Side-chain substitutions in a nanobody against a DUF4878 protein

The target is a DUF4878 domain-containing protein from Pseudomonadota, possibly represented here by a single domain. Its site combines a helical surface, rich in methionine and lysine, with a strand and loop at the C-terminus. All structures and binding effects described here come from computation rather than laboratory measurement.

Target sequence: MLLTVLAGCQKQEAPDALYERYYQKSASGIATLEEEAHFYSARKRADVEQKIPAMMKMMGKTRDDVARVYLDMSQTLARCKKIELAGQSVSGNVAELTYRQTDVCGSTSTSPESQKVRLVNEGGWKIDHVEISL

Starting nanobody: QVQLVESGGGLVQPGGSLRLSCAASGFTIFISSMGWYRQAPGKQRELVARFIPGDSNDYADSVKGRFTISGDNAKNTVYLQMNSLKPEDTAVYYCNAELMLLGFEASDNQYWGQGTQVTVSS

Modelled complex:
């Protein structure tokens, strides 16, 4: 029985599997910013948290209201933009993913859409940056 | 997808009024900077009015006191109320959105509608 040998060599979820699970949860509706932050690198968590007070002031809303607006927008995007992995490179603790993106909720896009995703390995792959080309 | 659909343009006599609408989908106007631009024949596109969440609105000098930008969050729609219209207001009016995203960044964070014609003529 060698299951204890795996404690230091745990099989990790692949970078694309992690992002796609996040994307599916977003489409289903992530309930809280805390649940969403589980997918993020420490850097991205700090970046998001740094922006919230400014958004609260700008919108004249509570943290919960800001979170609701943001998570609803993320859900709409994930439901309406289907993604298909188009490229992946992994170098040490950094992964770079490119997804082809297709709208399934509205009119035909006149230009290609994509997502570029950077992940970093922090005891598992974490989303560090997402750039969307619409 | 992000979409902006303008409506409300038309032909109106000088001194008249029109209300333009820009219905947005794929994002919430509440956390975006929304604007109206216009382009007259042979001229460059120019800013008319810009709605900035939590701040005062910005207007071109030529329309101050006559035009008002506003939003209806429940309808996800931005309006341009145009009063005391003049022949020089004749143009195609375009809705613009500059998106603000929390967990994502957009490589192109500005989006445009297809425009609505406003013609001010006797």
């Amino acid at each position: 029985m060698l299951l204890t040998v795996l404690a230091g060599c745990q099989k990790q979820e692949a970078p694309d599997a992690l992002y796609e699970r996040y994307y599916q949860k977003s489409a289903s509706g992530i309930a809280t910013l805390e649940e969403e932050a589980h997918f993020y690198s420490a850097r991205k968590r700090a970046d998001v948290e740094q922006k919230i007070p400014a958004m609260m002031k700008m919108m004249g809303k509570t943290r919960d209201d800001v979170a609701r607006v943001y998570l609803d927008m993320s859900q709409t995007l994930a439901r309406c933009k289907k993604i298909e992995l188009a490229g992946q490179s992994v170098s040490g603790n950094v992964a770079e993913l490119t997804y082809r993106q297709t709208d399934v909720c509205g009119s035909t896009s006149t230009s290609p859409e994509s997502q570029k995703v950077r992940l970093v390995n922090e005891g598992g792959w974490k989303i560090d940056h997402v750039e969307i080309s619409l | 997808q992000v979409q902006l659909v303008e409506s409300g343009g038309g032909l109106v006599q000088p001194g008249g009024s029109l209300r333009l609408s820009c219905a947005a989908s794929g994002f919430t106007i509440f956390i975006s900077s929304m604007g109206w631009y216009r382009q007259a024949p042979g001229k460059q596109r120019e800013l008319v009015a810009r709605f900035i969440p939590g701040d005062s609105n910005d207007y071109a000098d030529s329309v101050k006191g006559r035009f008002t930008i506003s939003g209806d969050n429940a309808k996800n729609t931005v309006y341009l109320q145009m009063n005391s219209l003049k022949p020089e207001d004749t143009a195609v009016y375009y809705c613009n959105a500059e998106l603000m995203l929390l967990g994502f960044e957009a490589s192109d964070n500005q989006y445009w509608g297809q425009g609505t014609q406003v013609t001010v003529s006797s």

Residues are numbered sequentially along each chain, without an antibody numbering scheme. Initially, the binder's CDR1 rests on the helices, while CDR3 reaches across them and pairs its backbone with the strand. Each mutant is compared with the parent sequence, meaning the best design up to that point.

In p.Phe30Tyr/p.Leu102Ala/p.Phe104Pro, the original Phe30 touches target Met59, Leu102 touches target Val48, Lys51, Met55 and Tyr70, and Phe104 meets target Tyr22, Val130 and Ile132. The substitutions may render the binder less potent than the parent. No reliable pose emerges; the loss of nonpolar bulk from CDR3 is one plausible cause.

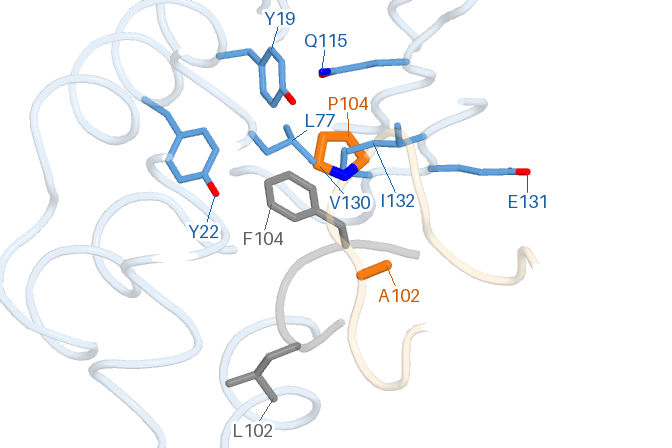
Substitutions p.Leu102Ala/p.Phe104Pro, laid onto the parent's pose near target Tyr22, Val130 and Ile132, with old side chains gray, new ones orange and target residues blue. The close-ups each come from a single predicted structure, whose polar contacts are dashed; the text follows the consensus of the predictions, so the two can differ.

The substitution p.Ser107Glu replaces a serine that lies against target Glu131 and Ser133 and hydrogen-bonds to Ile132 and Ser133. Predicted affinity stays about level, and the parent is retained. Glutamate keeps the backbone pairing with Ile132 and a bond to Ser133, suggesting that the serine side chain is dispensable.

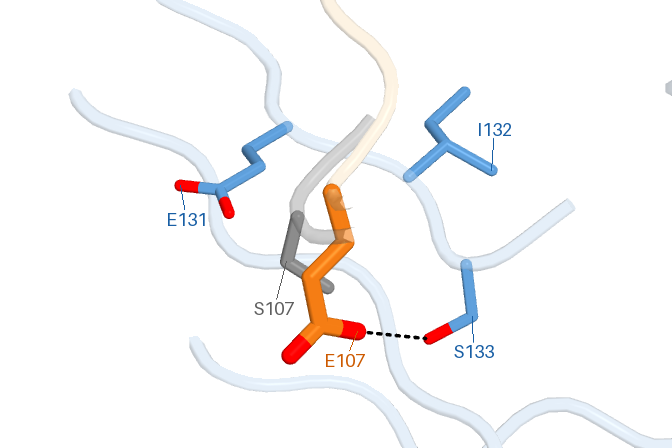
Substitution p.Ser107Glu beside target Glu131, Ile132 and Ser133.

Mutant p.Ile31Trp/p.Gly103Glu/p.Asp108Tyr alters Ile31, which touches target Met55, Met59, Val69 and Met73, Gly103, whose backbone bonds to target Lys44, and Asp108, which has no steady contact. Judged against the parent, it confers diminished predicted binding. Its placement is uncertain, although larger residues at 31 and 103 could crowd the interface.

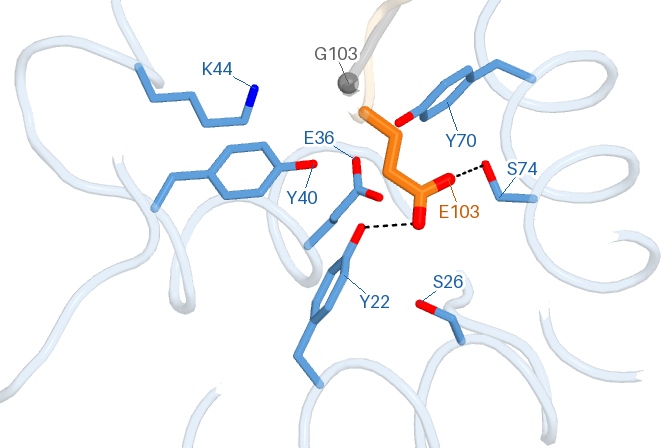
Substitution p.Gly103Glu near target Glu36, Tyr40, Lys44 and Tyr70.

In p.Gly103Trp/p.Phe104Val/p.Asp108Tyr, the same glycine and aspartate change together with Phe104, the neighbor of target Tyr22, Val130 and Ile132. The prediction classes this mutant as affinity-reducing. Without a dependable pose, added bulk at 103 and lost bulk at 104 both remain possible explanations.

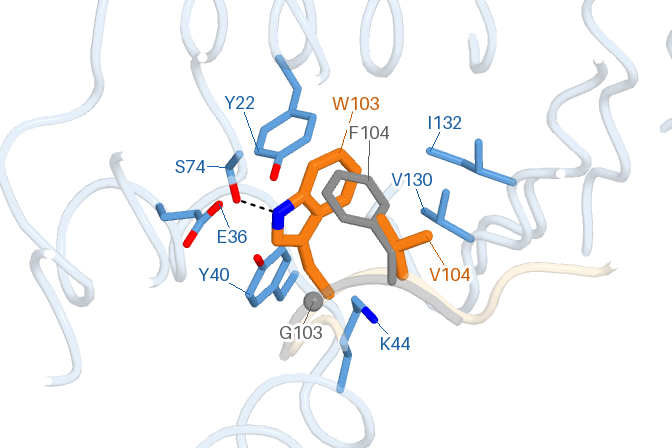
Substitutions p.Gly103Trp/p.Phe104Val near target Tyr22, Lys44, Val130 and Ile132.

Mutant p.Gly26Asp/p.Met100Tyr/p.Glu105Gly changes Gly26, which lacks a steady partner, Met100, which touches target Met58, and Glu105, which lies against target His129 and pairs with the backbone of Val130 and Ile132. Computed binding deteriorates. The complex is poorly defined, perhaps partly because a flexible glycine destabilizes the strand pairing.

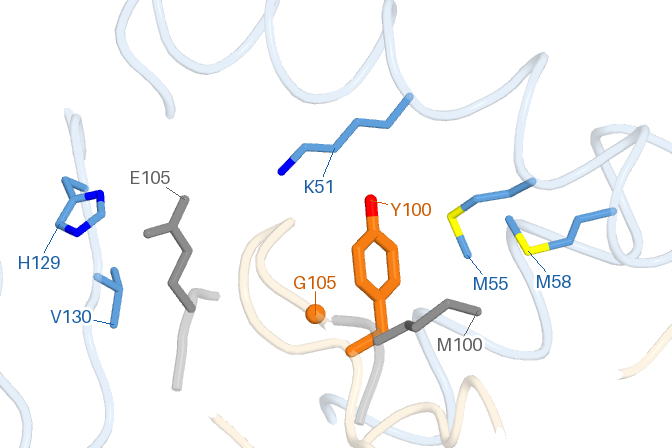
Substitutions p.Met100Tyr/p.Glu105Gly, laid onto the parent's pose near target Met58, His129 and Val130.

The substitution p.Tyr111Trp enlarges a CDR3 ring that rests on target Leu134. This variant is predicted to bind about as effectively as the parent, which is kept. Tryptophan also touches Leu134, so either aromatic residue seems adequate there.

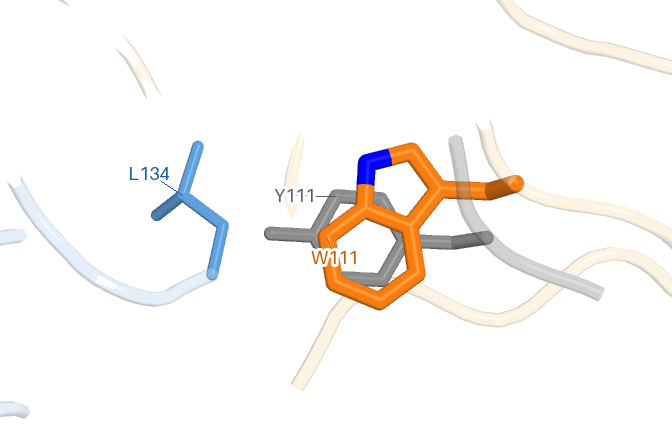
Substitution p.Tyr111Trp beside target Leu134.

In p.Thr28Phe/p.Phe30Met/p.Leu102Tyr, the replaced residues touch, respectively, target Met73, Met59 and the patch around Val48 and Met55. The combination may render the binder less potent. It cannot be placed with confidence; tyrosine might fit the leucine's space badly, but the CDR1 changes could also be responsible.

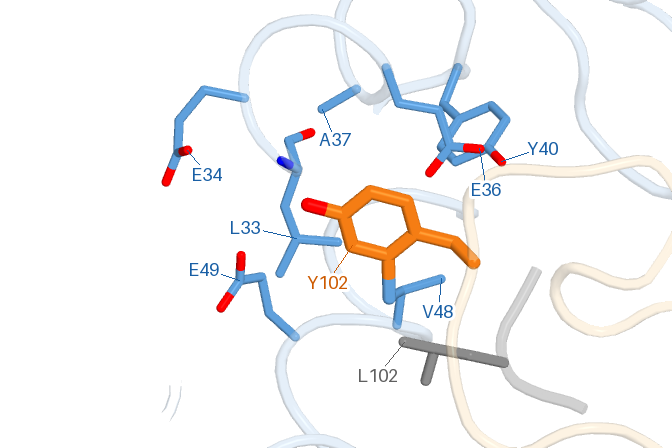
Substitution p.Leu102Tyr near target Leu33, Glu36, Tyr40 and Val48.

The substitution p.Ile29Asp introduces a charge at a CDR1 position with no steady target contact. The variant's predicted affinity rises far above the parent's, and it becomes the new parent sequence. The pose shifts: Asp29 meets target Val69, binder Phe27 reaches target Met73, and binder Phe30 gains target Met55 and Tyr70. Some contacts disappear, including that of binder Ile31 with Met73. An aspartate beside a valine hardly explains the gain, which more likely comes from CDR1 resettling its aromatic rings on the nonpolar helical surface.

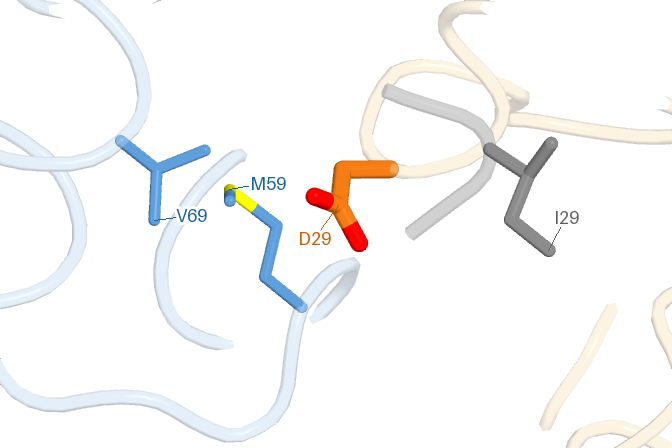
Substitution p.Ile29Asp near target Met59 and Val69.

On this parent, p.Ser107Glu replaces a serine that hydrogen-bonds to target Glu131, Ile132 and Ser133. It confers essentially no change in predicted binding and is not retained. Glutamate brings a like charge close to Glu131, but the surviving bonds to Ile132 and Ser133 apparently suffice.

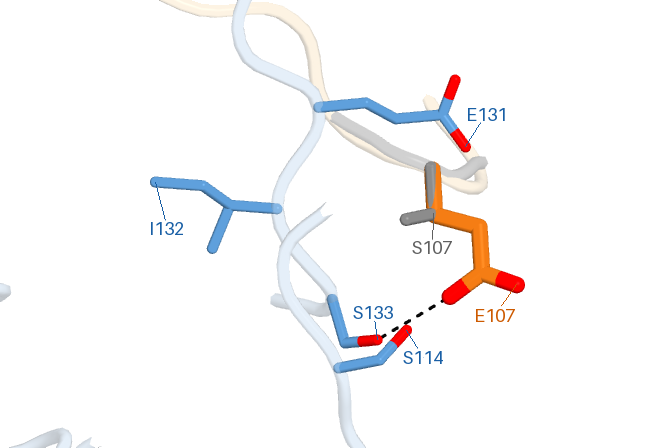
Substitution p.Ser107Glu near target Ser114, Glu131, Ile132 and Ser133.

Mutant p.Phe30Pro/p.Leu101Lys/p.Phe104Tyr affects Phe30, now against target Met55, Val69, Tyr70 and Met73, Leu101, which only grazes the target, and Phe104, seated among target Tyr70, Met73, Leu77, Val130, Ile132 and Leu134. It is predicted to be strongly affinity-reducing. No credible pose results, possibly because one ring is lost while polar groups enter nonpolar surroundings.

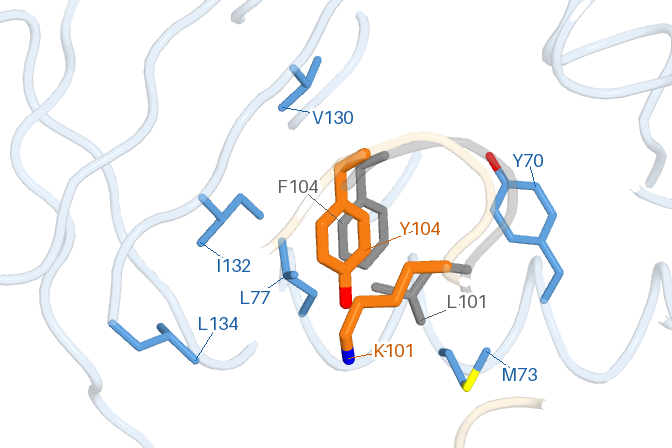
Substitutions p.Leu101Lys/p.Phe104Tyr near target Tyr70, Met73, Leu77 and Leu134.

The substitution p.Leu102Lys removes a leucine enclosed by target Leu33, Val48, Lys51, Ile52, Met55 and Tyr70. Modelled binding deteriorates sharply. The mutant has no well-defined pose, and the likely cost is burying a positive charge in a largely hydrophobic pocket beside Lys51.

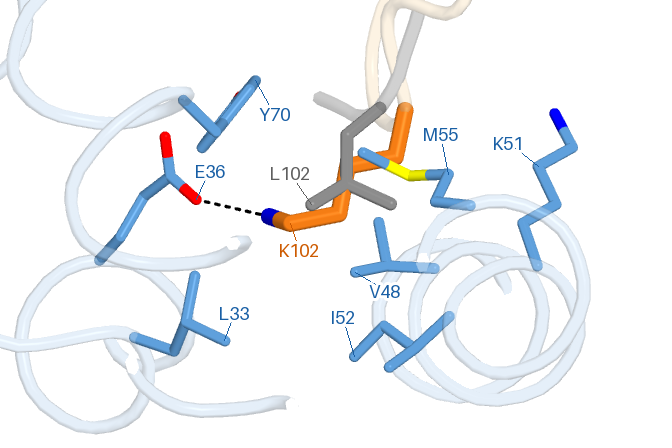
Substitution p.Leu102Lys among target Leu33, Val48, Lys51, Ile52 and Met55.

In p.Gly103Asn/p.Glu105Trp/p.Ser107Trp, the original glycine bonds through its backbone to target Lys44 and Tyr70, Glu105 forms a salt bridge with target Lys51, and both Glu105 and Ser107 pair with the strand. This variant is a much weaker predicted binder than the parent. In a shifted pose, Asn103 bonds to target Tyr70 and Ser74, Trp105 moves toward target Tyr22 and Leu77, and Trp107 merely leans on Ile132. These contacts seemingly cannot replace the lost strand pairing and salt bridge.

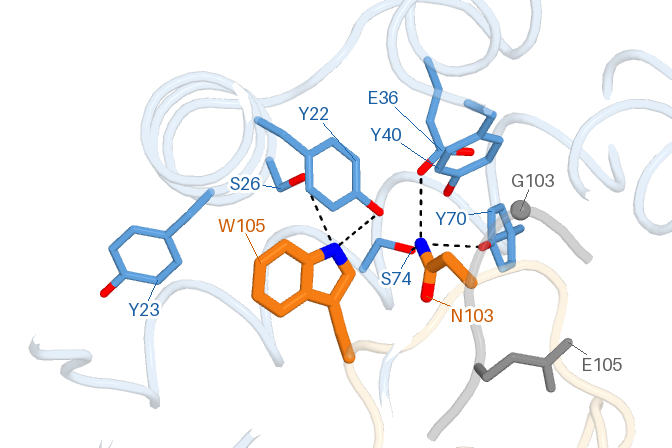
Substitutions p.Gly103Asn/p.Glu105Trp near target Tyr22, Tyr70 and Ser74, with the old binder laid onto the new pose.

Mutant p.Asp29Ser/p.Leu101Glu/p.Gly103Asn changes the residue beside target Val69, the loosely engaged Leu101, and the glycine bonded to target Lys44 and Tyr70. It may render the binder less potent. Ser29 only brushes target Met73 and Glu101 scarcely reaches Lys51, while Asn103 keeps the Lys44 bond and adds one to target Ser74. Binder Phe30 loses target Met55 and Val69, suggesting looser helix packing that no single substitution can be blamed for.

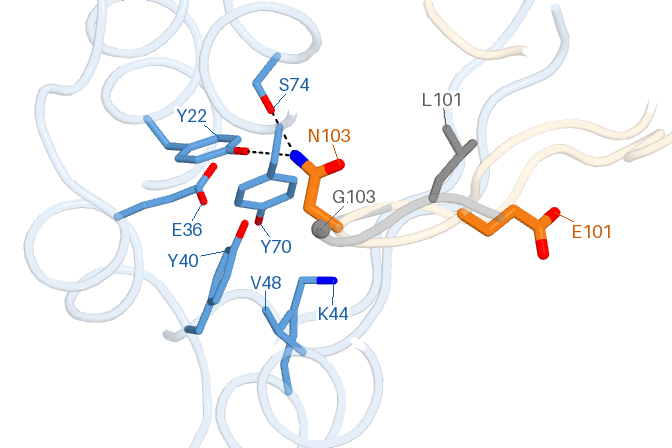
Substitutions p.Leu101Glu/p.Gly103Asn near target Lys44, Tyr70 and Ser74.

The substitution p.Leu101Ser shortens a side chain in light contact with target Lys51, Met55, Met73 and Leu134. The variant's affinity probably sinks below the parent's. Serine also makes little contact, but binder Phe30, Met100 and Leu102 lose target Val69, Ala54 and Leu33, respectively. Nonpolar bulk at 101 may therefore brace its neighbors.

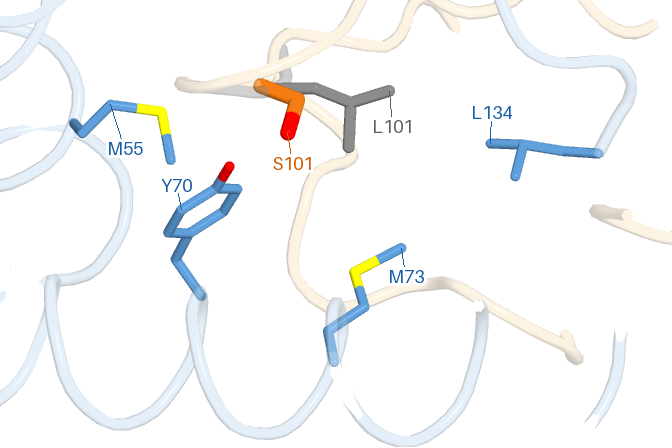
Substitution p.Leu101Ser near target Met55, Tyr70, Met73 and Leu134.

In p.Gly103Arg, a long, charged residue replaces the glycine whose backbone binds target Lys44 and Tyr70. Judged against the parent, it confers greatly diminished predicted binding. No trustworthy pose is found. The position probably has little room for a side chain or needs glycine's backbone flexibility, consistent with every mutant that alters it.

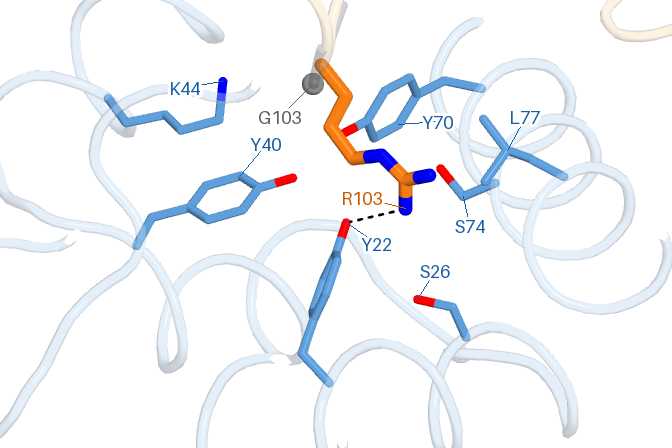
Substitution p.Gly103Arg near target Tyr40, Lys44, Tyr70 and Ser74.

Mutant p.Phe30Ser/p.Gly103Arg/p.Tyr111Lys combines that change with replacement of Phe30, which covers target Met55, Val69, Tyr70 and Met73, and Tyr111, which now barely reaches target Leu134. The prediction marks it as strongly affinity-reducing. Arg103 forms a salt bridge with target Glu36 and Lys111 bonds to the Leu134 backbone, but Ser30 hardly engages and binder Phe104 loses target Tyr70 and Met73. The polar gains appear to be outweighed by lost aromatic packing.

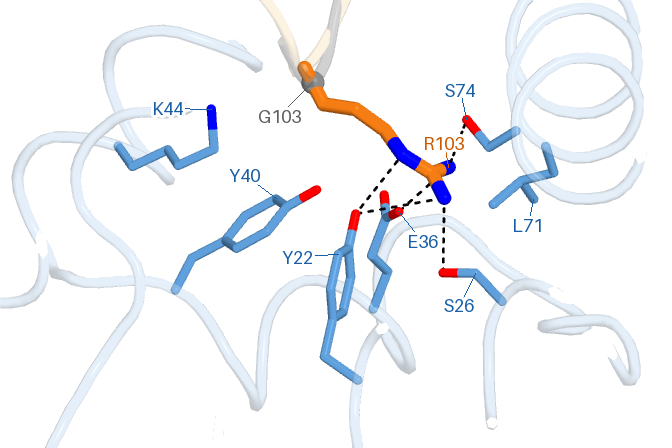
Substitution p.Gly103Arg near target Glu36, Tyr40, Lys44 and Leu71.

In p.Ser56Pro/p.Leu101Phe/p.Ser107Glu, the replaced residues are a CDR2 serine without steady contact, the leucine grazing target Met73 and Leu134, and the serine bonded to the strand. Predicted binding improves, and all three substitutions are carried forward. Phe101 sits against Met73 and Leu134, Pro56 has no lasting partner, and Glu107 keeps the Ile132 pairing. Binder Phe27 gains target Leu134, Phe30 gains target Met59, and binder Asp55 forms a salt bridge with target Lys57. Since p.Ser107Glu alone appears neutral, fuller packing by Phe101 or a CDR2 stiffened by proline may be responsible, although neither is tested separately.

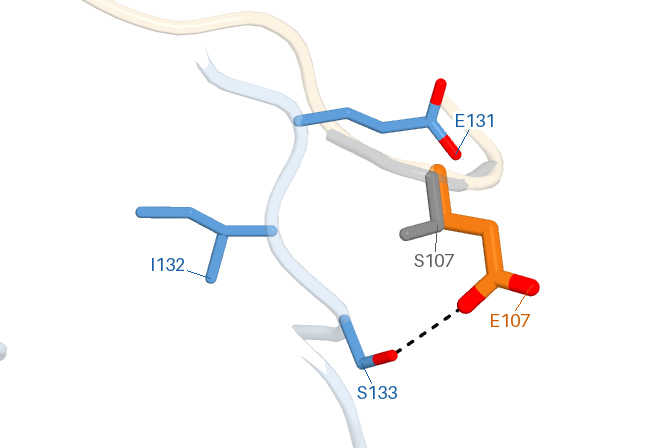
Substitution p.Ser107Glu alongside target Glu131, Ile132 and Ser133.

The best design overall is thus p.Ile29Asp/p.Ser56Pro/p.Leu101Phe/p.Ser107Glu. It is predicted to bind far better than the starting nanobody, with moderate confidence in the modelled interface.

Final sequence: QVQLVESGGGLVQPGGSLRLSCAASGFTDFISSMGWYRQAPGKQRELVARFIPGDPNDYADSVKGRFTISGDNAKNTVYLQMNSLKPEDTAVYYCNAELMFLGFEAEDNQYWGQGTQVTVSS

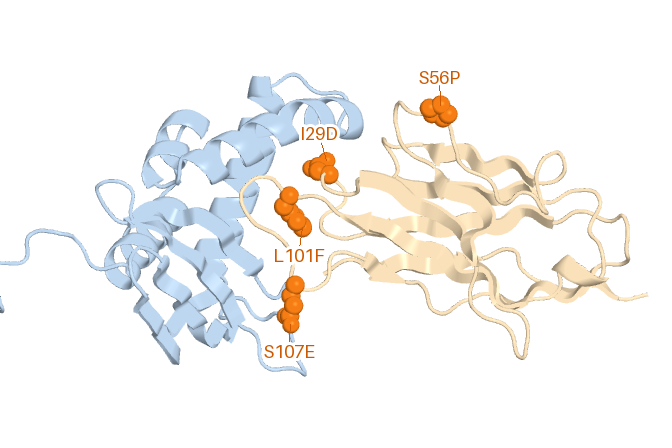
The whole final complex, with the target pale blue, the binder pale orange and side chains that differ from the start shown as orange spheres.

For this target, the predictions favor broad hydrophobic coverage joined to backbone pairing. On the binder, Phe27 and Phe30 cover the helical surface around target Met73, apparently helped by aspartate at 29, while Met100 lies against target Met55 and Met58. Position 101 suits a large nonpolar residue, 102 a leucine in the pocket around target Val48 and Ile52, and 104 a phenylalanine between helix and strand, although that position is only varied in combination. Glycine at 103 preserves the backbone bonds to target Lys44 and Tyr70. Binder positions 105 and 107 pair with target Val130 and Ile132, with Glu105 also bridging to target Lys51 and 107 accepting serine or glutamate. The models argue against a positive charge at 102, a small polar residue at 101, a side chain at 103, and new polar contacts obtained at the expense of aromatic packing or strand pairing.